# Fitting an antibody to a FixG-type domain

How can a binder grip a surface that mixes oily patches with charges of both signs? The site here lies largely on β-strands, where exposed backbone needs hydrogen-bond partners and hydrophobic side chains sit near glutamates and arginines. The target is a FixG C-terminal immunoglobulin-like domain-containing protein from Bacillota, and the binder is an antibody Fv.

Target sequence: MKKKRRRISGTGRTTLSPVDGGKTGKIQPVLQYQKPFSRPGSLTELFLLLKNNTSRRVEGWLTITPPPRWGIEPGKRLMIAIRPGGTIMAEFYLATPDLPGPGPHLLQITVTERNDLLAEAAFDLRAGLLFPVDG

Starting Fv: VH: QVQLVQSGAEVKKPGSSVKVSCEASGVTFSNSLFSWVRQAPGQGLEWMGGISTNNGKTNYAQKFQGRVTITADGLTSTVYMELSRLRSEDTAVYFCARKNGVIYDLDDERYIWGQGTMVTVSA VL: DIQMTQSPSSLSASVGDRVTITCRASQSIFLNLNWYQQKPGKAPSLLIFSASFLQSGVPSRFSGSGSGTDFTLTISSLQPEDFATYYCQQRRSYPYTFGQGTKVEIK

Computed backbone of the complex, before any changes:
């Protein structure tokens, strides 16, 4: 029996799809990381891909909301532009708190353009934790 | 197709200035951090300064403050480094390097270096 | 300025050996460390960014680890094409200083 996916230190990225129920048809988000969160207080770089499935240029705002008390850099709200059919990458860091608490540990994103909500999605960060979290 | 092409080698006298160009292609120029890094013969890499092309902000290592000027021209997608009051210790290969911003088109390169420009300062 | 100290300054190793190069920062740089490879007469090339992330196209035998002040570049099975000088660079704060370099010689 062969595993569908392998993780090797220093190679390949792990991909997370949004949890069900989000608005992801127009702007399709995917989250990636190479290194999981190895311990409480650890820092990891994340890569958010946003594919524009519409026929028009999107110019607007990406808002990234980490779970409570998690740190984020460079910031929560970033101006973006995506050509028709194009894909952009947003690079950012997340830091777990020393005591992350019980779940769910959701990273939430929205993409807005003027008055329109173009995407709304959440990612369950528990898949990237190498340590138990207590409630 | 993605590259940084620098101007050719230069021989300069002490006390003069040199201006090295770095022309970018295949990247989003307006979403870039360009750095200038030099390497004296047989020596290591030394960061001199950089420019963010989205706002024009520059930062220089203290050693070069007052002698180095880094500029960018978005119309030609070219970054320049000018080093004044040259002396023999400034003999080195000068590299430009480009990093994309944190928001970028997936087709954009993350890190690239120019081929280097030899600047020789001798009397 | 943040000082970056590499160790060793040079080393010799055989093809197939595991090679470890260390880099120490004078103050915490969190994960803001890059590793570069430079072959004679060439521009440097990026191997590792953000301490542990492998640049696209870099062979999987290269890996990086560490955070804060102590960082390691590892080559798990040295190859003839890995003869080069390796540099770390902190990118936490200006000026973005480099370590002094580690020359790797293959026998």
């Amino acid at each position: 029996m062969k595993k569908k996916r392998r993780r090797i230190s220093g190679t390949g990225r792990t991909t997370l799809s949004p949890v069900d129920g989000g608005k992801t048809g127009k702007i399709q988000p995917v989250l990636q990381y190479q290194k999981p969160f190895s311990r409480p207080g650890s820092l990891t770089e994340l890569f958010l891909l946003l594919k524009n499935n519409t026929s028009r240029r999107v110019e607007g705002w990406l808002t990234i909301t980490p779970p409570p008390r998690w740190g984020i850099e460079p910031g929560k709200r970033l101006m973006i532009a995506i050509r028709p059919g194009g894909t952009i990458m947003a690079e950012f860091y997340l830091a777990t708190p020393d005591l992350p608490g019980p779940g769910p540990h959701l990273l939430q994103i929205t993409v807005t353009e003027r008055n329109d909500l173009l995407a709304e999605a959440a990612f369950d960060l528990r898949a990237g934790l190498l340590f138990p979290v207590d409630g | 197709q993605v590259q940084l092409v620098q101007s050719g080698a230069e021989v300069k006298k002490p006390g003069s200035s040199v201006k090295v160009s770095c022309e970018a292609s295949g990247v989003t120029f307006s979403n870039s951090l360009f750095s200038w890094v030099r390497q004296a013969p047989g020596q290591g890499l030394e960061w001199m300064g950089g420019i963010s092309t989205n706002n024009g902000k520059t930062n220089y290592a203290q050693k070069f403050q007052g002698r180095v000027t880094i500029t960018a021209d978005g119309l030609t997608s070219t970054v320049y480094m000018e080093l004044s009051r040259l002396r023999s210790e400034d003999t080195a290969v000068y590299f430009c390097a480009r990093k994309n911003g944190v928001i970028y088109d997936l087709d954009d390169e993350r890190y690239i270096w120019g081929q280097g420009t030899m600047v020789t300062v001798s009397a | 300025d943040i000082q970056m100290t590499q160790s060793p300054s040079s080393l010799s190793a055989s093809v197939g050996d595991r090679v470890t190069i260390t880099c120490r920062a004078s103050q915490s740089i969190f994960l803001n460390l890059n590793w570069y490879q430079q072959k004679p007469g060439k521009a440097p090339s990026l191997l590792i960014f953000s301490a542990s992330f492998l640049q696209s196209g870099v062979p999987s035998r290269f890996s990086g680890s560490g955070s804060g002040t102590d960082f390691t570049l590892t080559i798990s099975s040295l190859q003839p094409e890995d003869f080069a000088t390796y540099y770390c660079q902190q990118r936490r704060s200006y000026p973005y200083t480099f370590g002094q370099g580690t020359k790797v010689e293959i026998k």

All structures and outcomes here come from computation, and none is a laboratory measurement. Each step is compared with the incumbent, the best design so far. Numbering is sequential along each chain, and antibody residues are marked heavy or light.

## Step 1

Q: Heavy Leu106, in CDR-H3, rests against target Thr87 and pairs with its backbone. What does p.Leu106Ser do?

A: Predicted affinity is lower, and no reliable pose emerges. Serine can offer the same backbone bond, so the loss of leucine's hydrophobic bulk is the likelier cause.

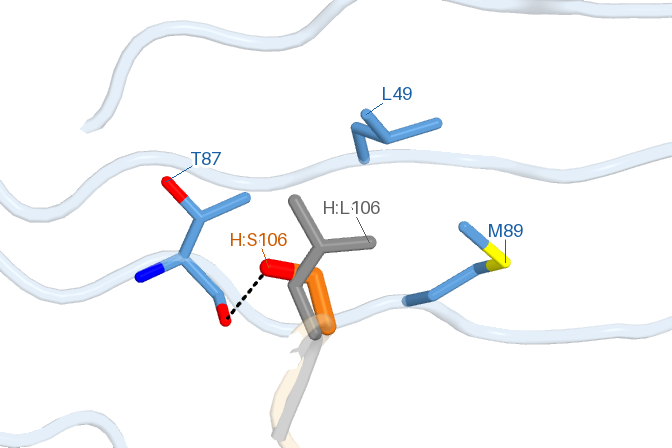
Heavy p.Leu106Ser beside target Leu49, Thr87 and Met89, with the old side chain gray, the new one orange and target residues blue. Dashes in these pictures mark polar contacts in a single prediction; a bond that most other predictions lack is treated as absent in the text.

## Step 2

Q: Heavy Tyr104, also in CDR-H3, pairs backbones with target Met89, lies against Met89 and Glu91, and hydrogen-bonds to Glu91. How does p.Tyr104Ser fare?

A: It is a poorer predicted binder, with uncertain placement. Serine keeps a hydroxyl but probably lacks the reach and surface of the ring.

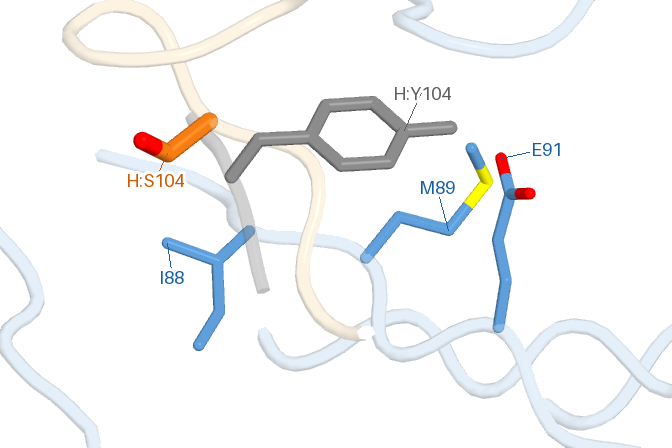
Heavy p.Tyr104Ser with target Ile88, Met89 and Glu91.

## Step 3

Q: What if heavy Leu106, against target Thr87, becomes aromatic through p.Leu106Phe?

A: The calculation disfavors it and settles on no dependable pose. Hydrophobicity alone seems insufficient; a rigid ring may fit badly where leucine sits.

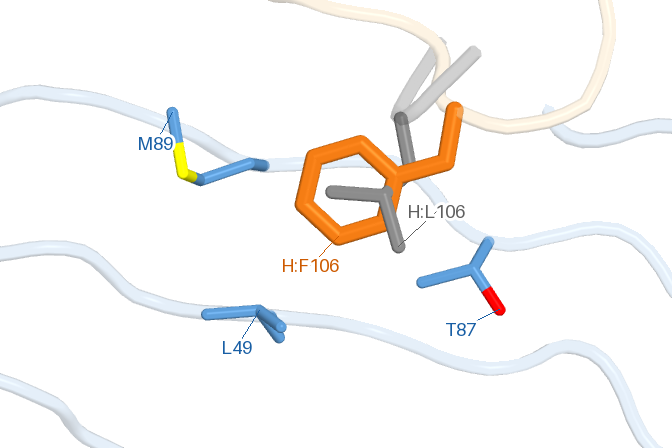
Heavy p.Leu106Phe with target Leu49, Thr87 and Met89.

## Step 4

Q: Light Ser52, in CDR-L2, only grazes target Lys35. What follows from p.Ser52Tyr?

A: The variant is inferior by the score. Crowding by the ring is possible, but without a trustworthy pose the contacts offer no explanation.

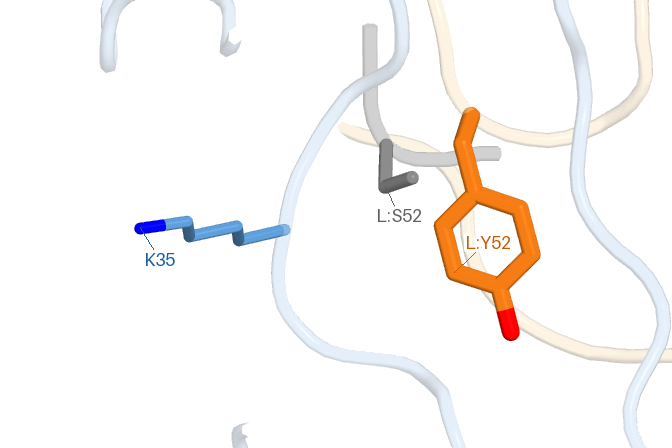
Light p.Ser52Tyr near target Lys35.

## Step 5

Q: Heavy Ile103, in CDR-H3, sits on a hydrophobic patch of target Leu78, Ile80 and Ala90. What comes of p.Ile103Tyr?

A: It is predicted to improve binding and becomes the incumbent. The tyrosine covers target Ile80, Ile88 and Ala90 and hydrogen-bonds to the Ala81 backbone, so it plausibly suits an oily patch with a polar edge.

The pose shifts too. Heavy Asp108 replaces heavy Asp107 in a salt bridge with target Arg83, and heavy Val102 loses its backbone bond to target Glu91.

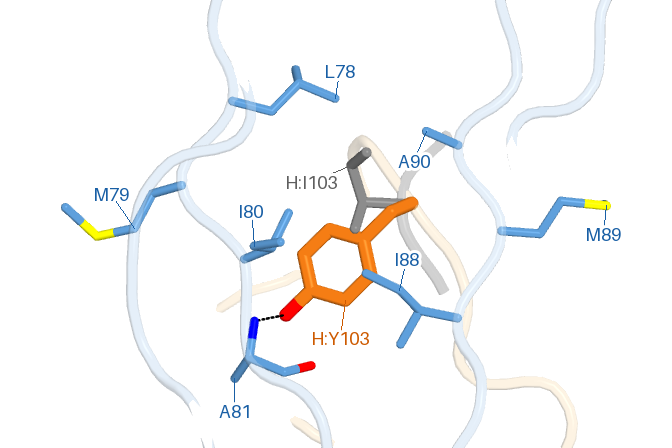
Heavy p.Ile103Tyr with target residues including Leu78, Ile80, Ala81, Ile88 and Ala90.

## Step 6

Q: Light Arg92, in CDR-L3, forms a salt bridge with target Glu73. What is the effect of p.Arg92Asn?

A: Predicted affinity is lower, and the complex cannot be placed with confidence. Short, neutral asparagine cannot form that ion pair, which may account for the decline.

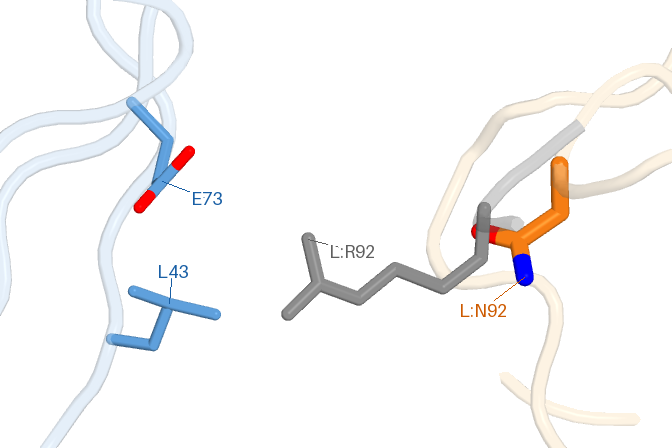
Light p.Arg92Asn with target Leu43 and Glu73.

## Step 7

Q: Heavy Leu106 still leans on target Thr87 and bonds to its backbone. How does p.Leu106Ser behave alongside heavy Tyr103?

A: It is far inferior by the score, again without a reliable pose. The tyrosine evidently cannot compensate for the missing leucine.

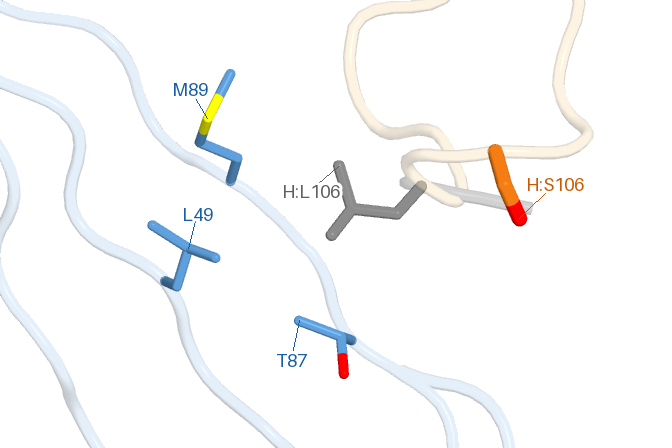
Heavy p.Leu106Ser, overlaid on the parent design's pose, with target Leu49, Thr87 and Met89.

## Step 8

Q: Heavy Asp105, in CDR-H3, makes a salt bridge with target Arg83 and touches Ile88. What happens with p.Asp105Gln?

A: The change is predicted to impair binding. In a shifted pose, glutamine lies against target Arg83 and hydrogen-bonds to the Ala81 backbone, while heavy Asp107 regains its bridge to that arginine. These contacts apparently fail to replace a negative charge at heavy position 105.

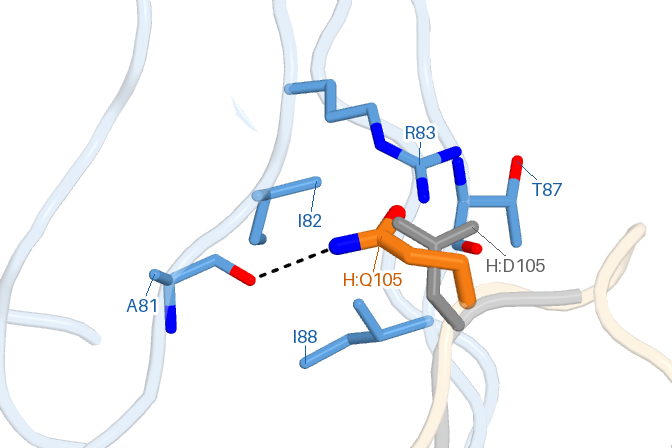
Heavy p.Asp105Gln with target residues including Ala81, Arg83 and Ile88.

## Step 9

Q: Light Asn32, in CDR-L1, just brushes target Tyr93. What does p.Asn32Arg bring?

A: Predicted affinity is much higher, and this design takes over as incumbent. The arginine nestles against target Glu45, Glu91 and Tyr93, forming salt bridges with the glutamates and a hydrogen bond with the tyrosine. Its length and positive charge probably let it serve an acidic patch that asparagine leaves unengaged.

As the pose adjusts, heavy Arg110 gives up its bridge to target Glu91, and heavy Asp107 bonds to the target Thr87 backbone.

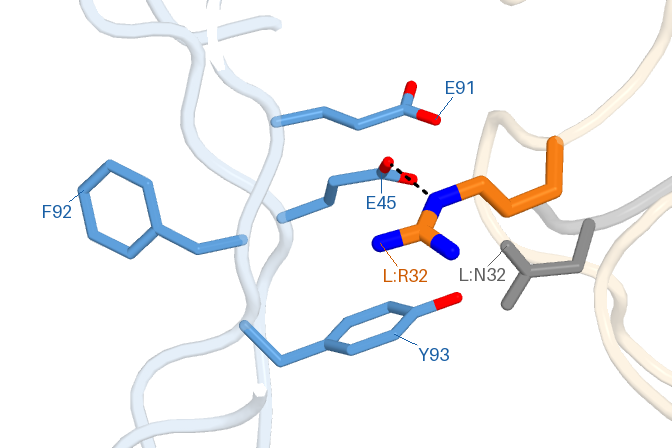
Light p.Asn32Arg with target Glu45, Glu91, Phe92 and Tyr93.

## Step 10

Q: Heavy Tyr104 lies on target Met89 and pairs with its backbone. In CDR-L2, light Ser52 now hydrogen-bonds to target Arg13, and light Phe53 contacts target Arg13, Phe47 and Met89. How does heavy p.Tyr104Trp do together with light p.Ser52Glu/p.Phe53Tyr?

A: The combination is a better predicted binder, and all three changes are carried forward. Heavy Trp104 keeps the backbone pairing, presses against target Glu91 and hydrogen-bonds to it. Light Glu52 hydrogen-bonds to target Thr11 and forms a salt bridge with Arg13. Light Tyr53 stays on target Arg13 and Met89 but leaves Phe47. The added polar contacts may help, though this step cannot apportion credit.

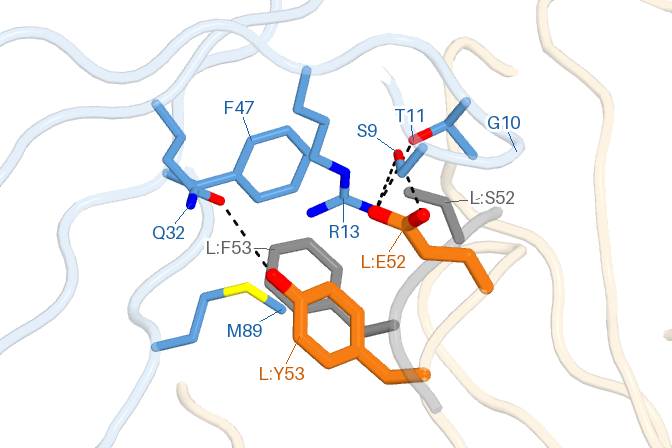
Light p.Ser52Glu/p.Phe53Tyr with target residues including Thr11, Arg13, Phe47 and Met89.

## Step 11

Q: Heavy Leu106 now touches target Leu49, Thr87 and Met89, retaining its backbone bond to Thr87. What about p.Leu106Val?

A: The calculation strongly disfavors it. Valine keeps the backbone bond and the contacts with target Thr87 and Met89 but misses Leu49. The pose moves, and heavy Trp104 loses its hydrogen bond to target Glu91. Taken with serine and phenylalanine, this suggests a need for leucine's particular length and shape.

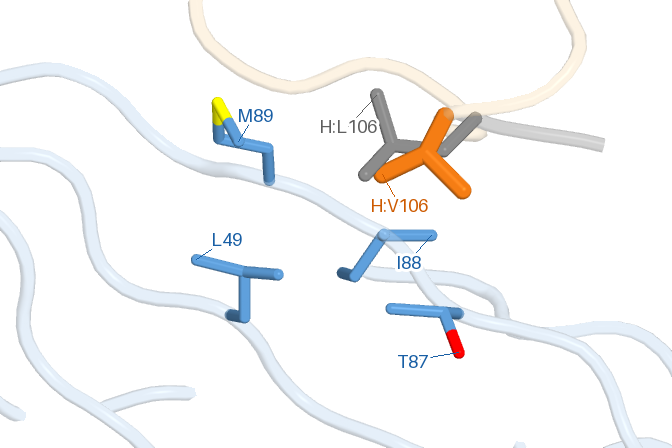
Heavy p.Leu106Val with target Leu49, Thr87, Ile88 and Met89.

## Step 12

Q: Light Phe49, a framework residue, now scarcely meets target Met89. Does p.Phe49Tyr matter?

A: Predicted affinity is essentially unchanged, and the incumbent stays. Tyrosine makes the same marginal contact, so its hydroxyl seems to add nothing.

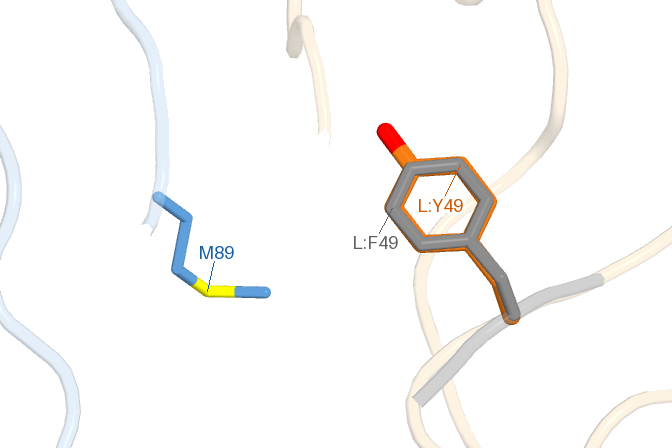
Light p.Phe49Tyr near target Met89.

## Step 13

Q: Heavy Trp104 pairs backbones with target Met89 and both touches and hydrogen-bonds to Glu91. Where does p.Trp104Val lead?

A: It yields a much poorer predicted binder. The backbone pairing survives, but the contacts with target Glu91 disappear, as does the bridge from light Arg32 to that glutamate. As with serine, a small side chain seems unable to replace a large aromatic hydrogen-bond donor.

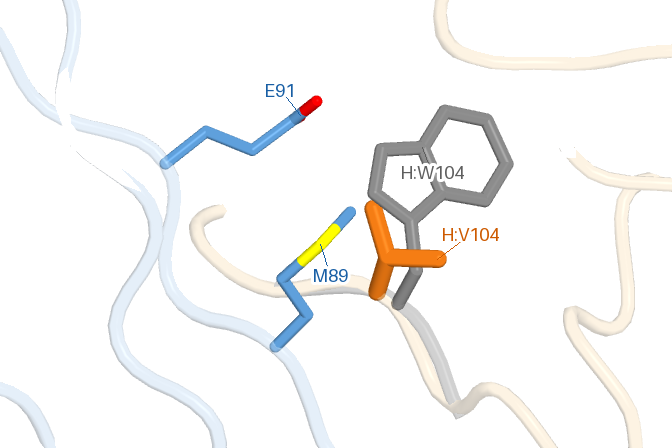
Heavy p.Trp104Val with target Met89 and Glu91.

## Step 14

Q: Light Glu52 hydrogen-bonds to target Thr11 and forms a salt bridge with Arg13. What does the reversion p.Glu52Ser show?

A: The two designs are about level by the score, so the incumbent keeps Glu52. Serine hardly reaches either target residue, suggesting that the bridge contributes little, perhaps because water competes for the charges. The gain in step 10 therefore more likely comes from heavy Trp104, light Tyr53 or both.

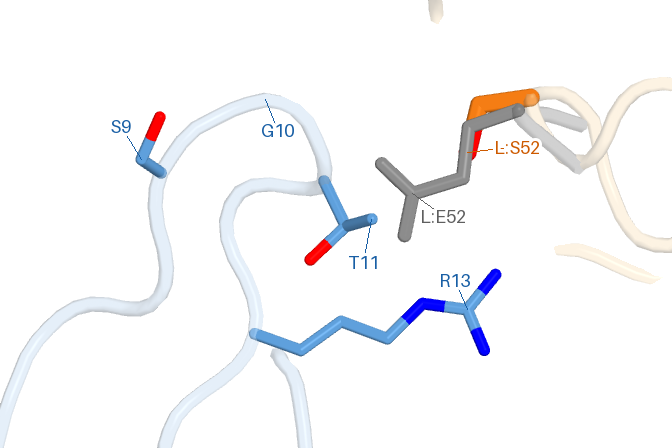
Light p.Glu52Ser with target Ser9, Gly10, Thr11 and Arg13.

## Step 15

Q: Light Arg91, in CDR-L3, has only glancing contact with target Glu91. How does p.Arg91Lys compare?

A: The calculation shows no clear preference, and arginine remains. Lysine makes no lasting target contact, but it preserves the charge, and there is probably little interaction to lose.

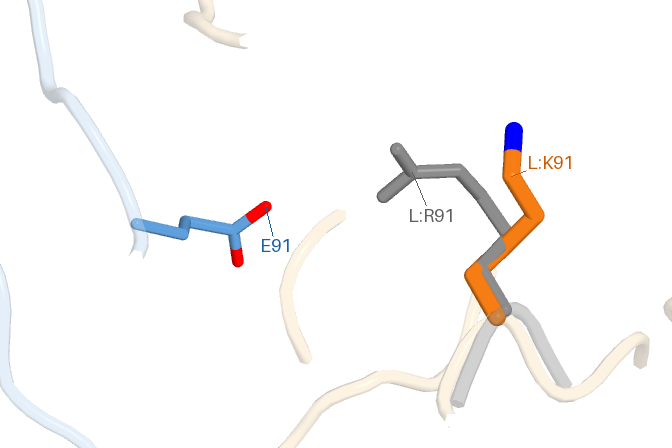
Light p.Arg91Lys near target Glu91.

## Step 16

Q: Heavy Thr28, in CDR-H1, skims target Arg57. What results from p.Thr28Gln?

A: Predicted binding is about the same, and the change is not kept. Glutamine approaches target Arg57, Glu59, Met79 and Ala81, apparently too loosely to count.

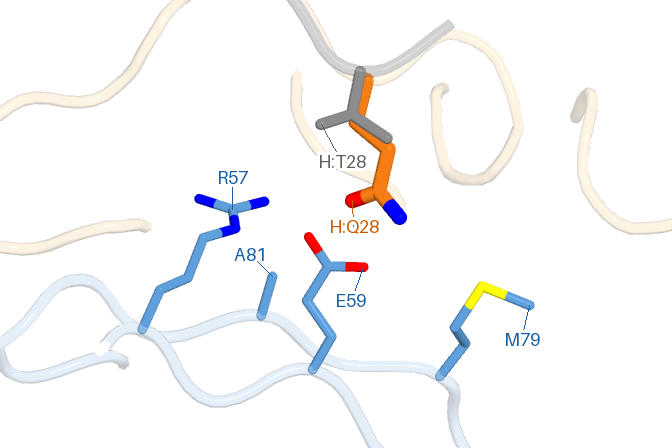
Heavy p.Thr28Gln near target Arg57, Glu59, Met79 and Ala81.

## The resulting design

The best design is that of step 10, carrying heavy p.Ile103Tyr/p.Tyr104Trp and light p.Asn32Arg/p.Ser52Glu/p.Phe53Tyr. It is far superior to the start by the score, and its interface is modelled with confidence.

Final Fv: VH: QVQLVQSGAEVKKPGSSVKVSCEASGVTFSNSLFSWVRQAPGQGLEWMGGISTNNGKTNYAQKFQGRVTITADGLTSTVYMELSRLRSEDTAVYFCARKNGVYWDLDDERYIWGQGTMVTVSA VL: DIQMTQSPSSLSASVGDRVTITCRASQSIFLRLNWYQQKPGKAPSLLIFSAEYLQSGVPSRFSGSGSGTDFTLTISSLQPEDFATYYCQQRRSYPYTFGQGTKVEIK

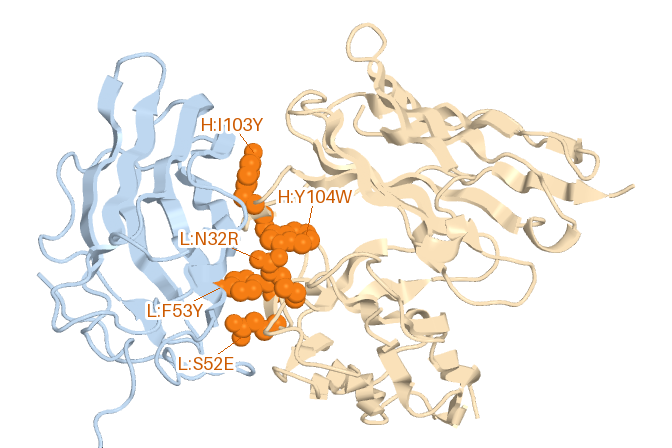
The whole final complex, with the target pale blue, the binder pale orange and side chains that differ from the start as orange spheres.

## What this target wants

The predictions favor a CDR-H3 that pairs with the target backbone at Thr87 and Met89 and carries well-fitted side chains. On the heavy chain, that means tyrosine at 103 over target Ile80, Ile88 and Ala90, a large aromatic donor at 104 beside target Glu91, aspartate at 105 facing target Arg83, and leucine at 106 reaching target Leu49.

On the light chain, they favor arginine at 32 against target Glu45, Glu91 and Tyr93. Arginine is also preferred to asparagine at light 92, although its final contact is with target Tyr93 rather than Glu73.

The calculations argue against shrinking heavy 104, neutralizing heavy 105, resizing heavy 106 and, at least in the starting design, placing tyrosine at light 52. The modest changes at heavy 28, light 49 and light 91 make little predicted difference, and so does the choice of serine or glutamate at light 52.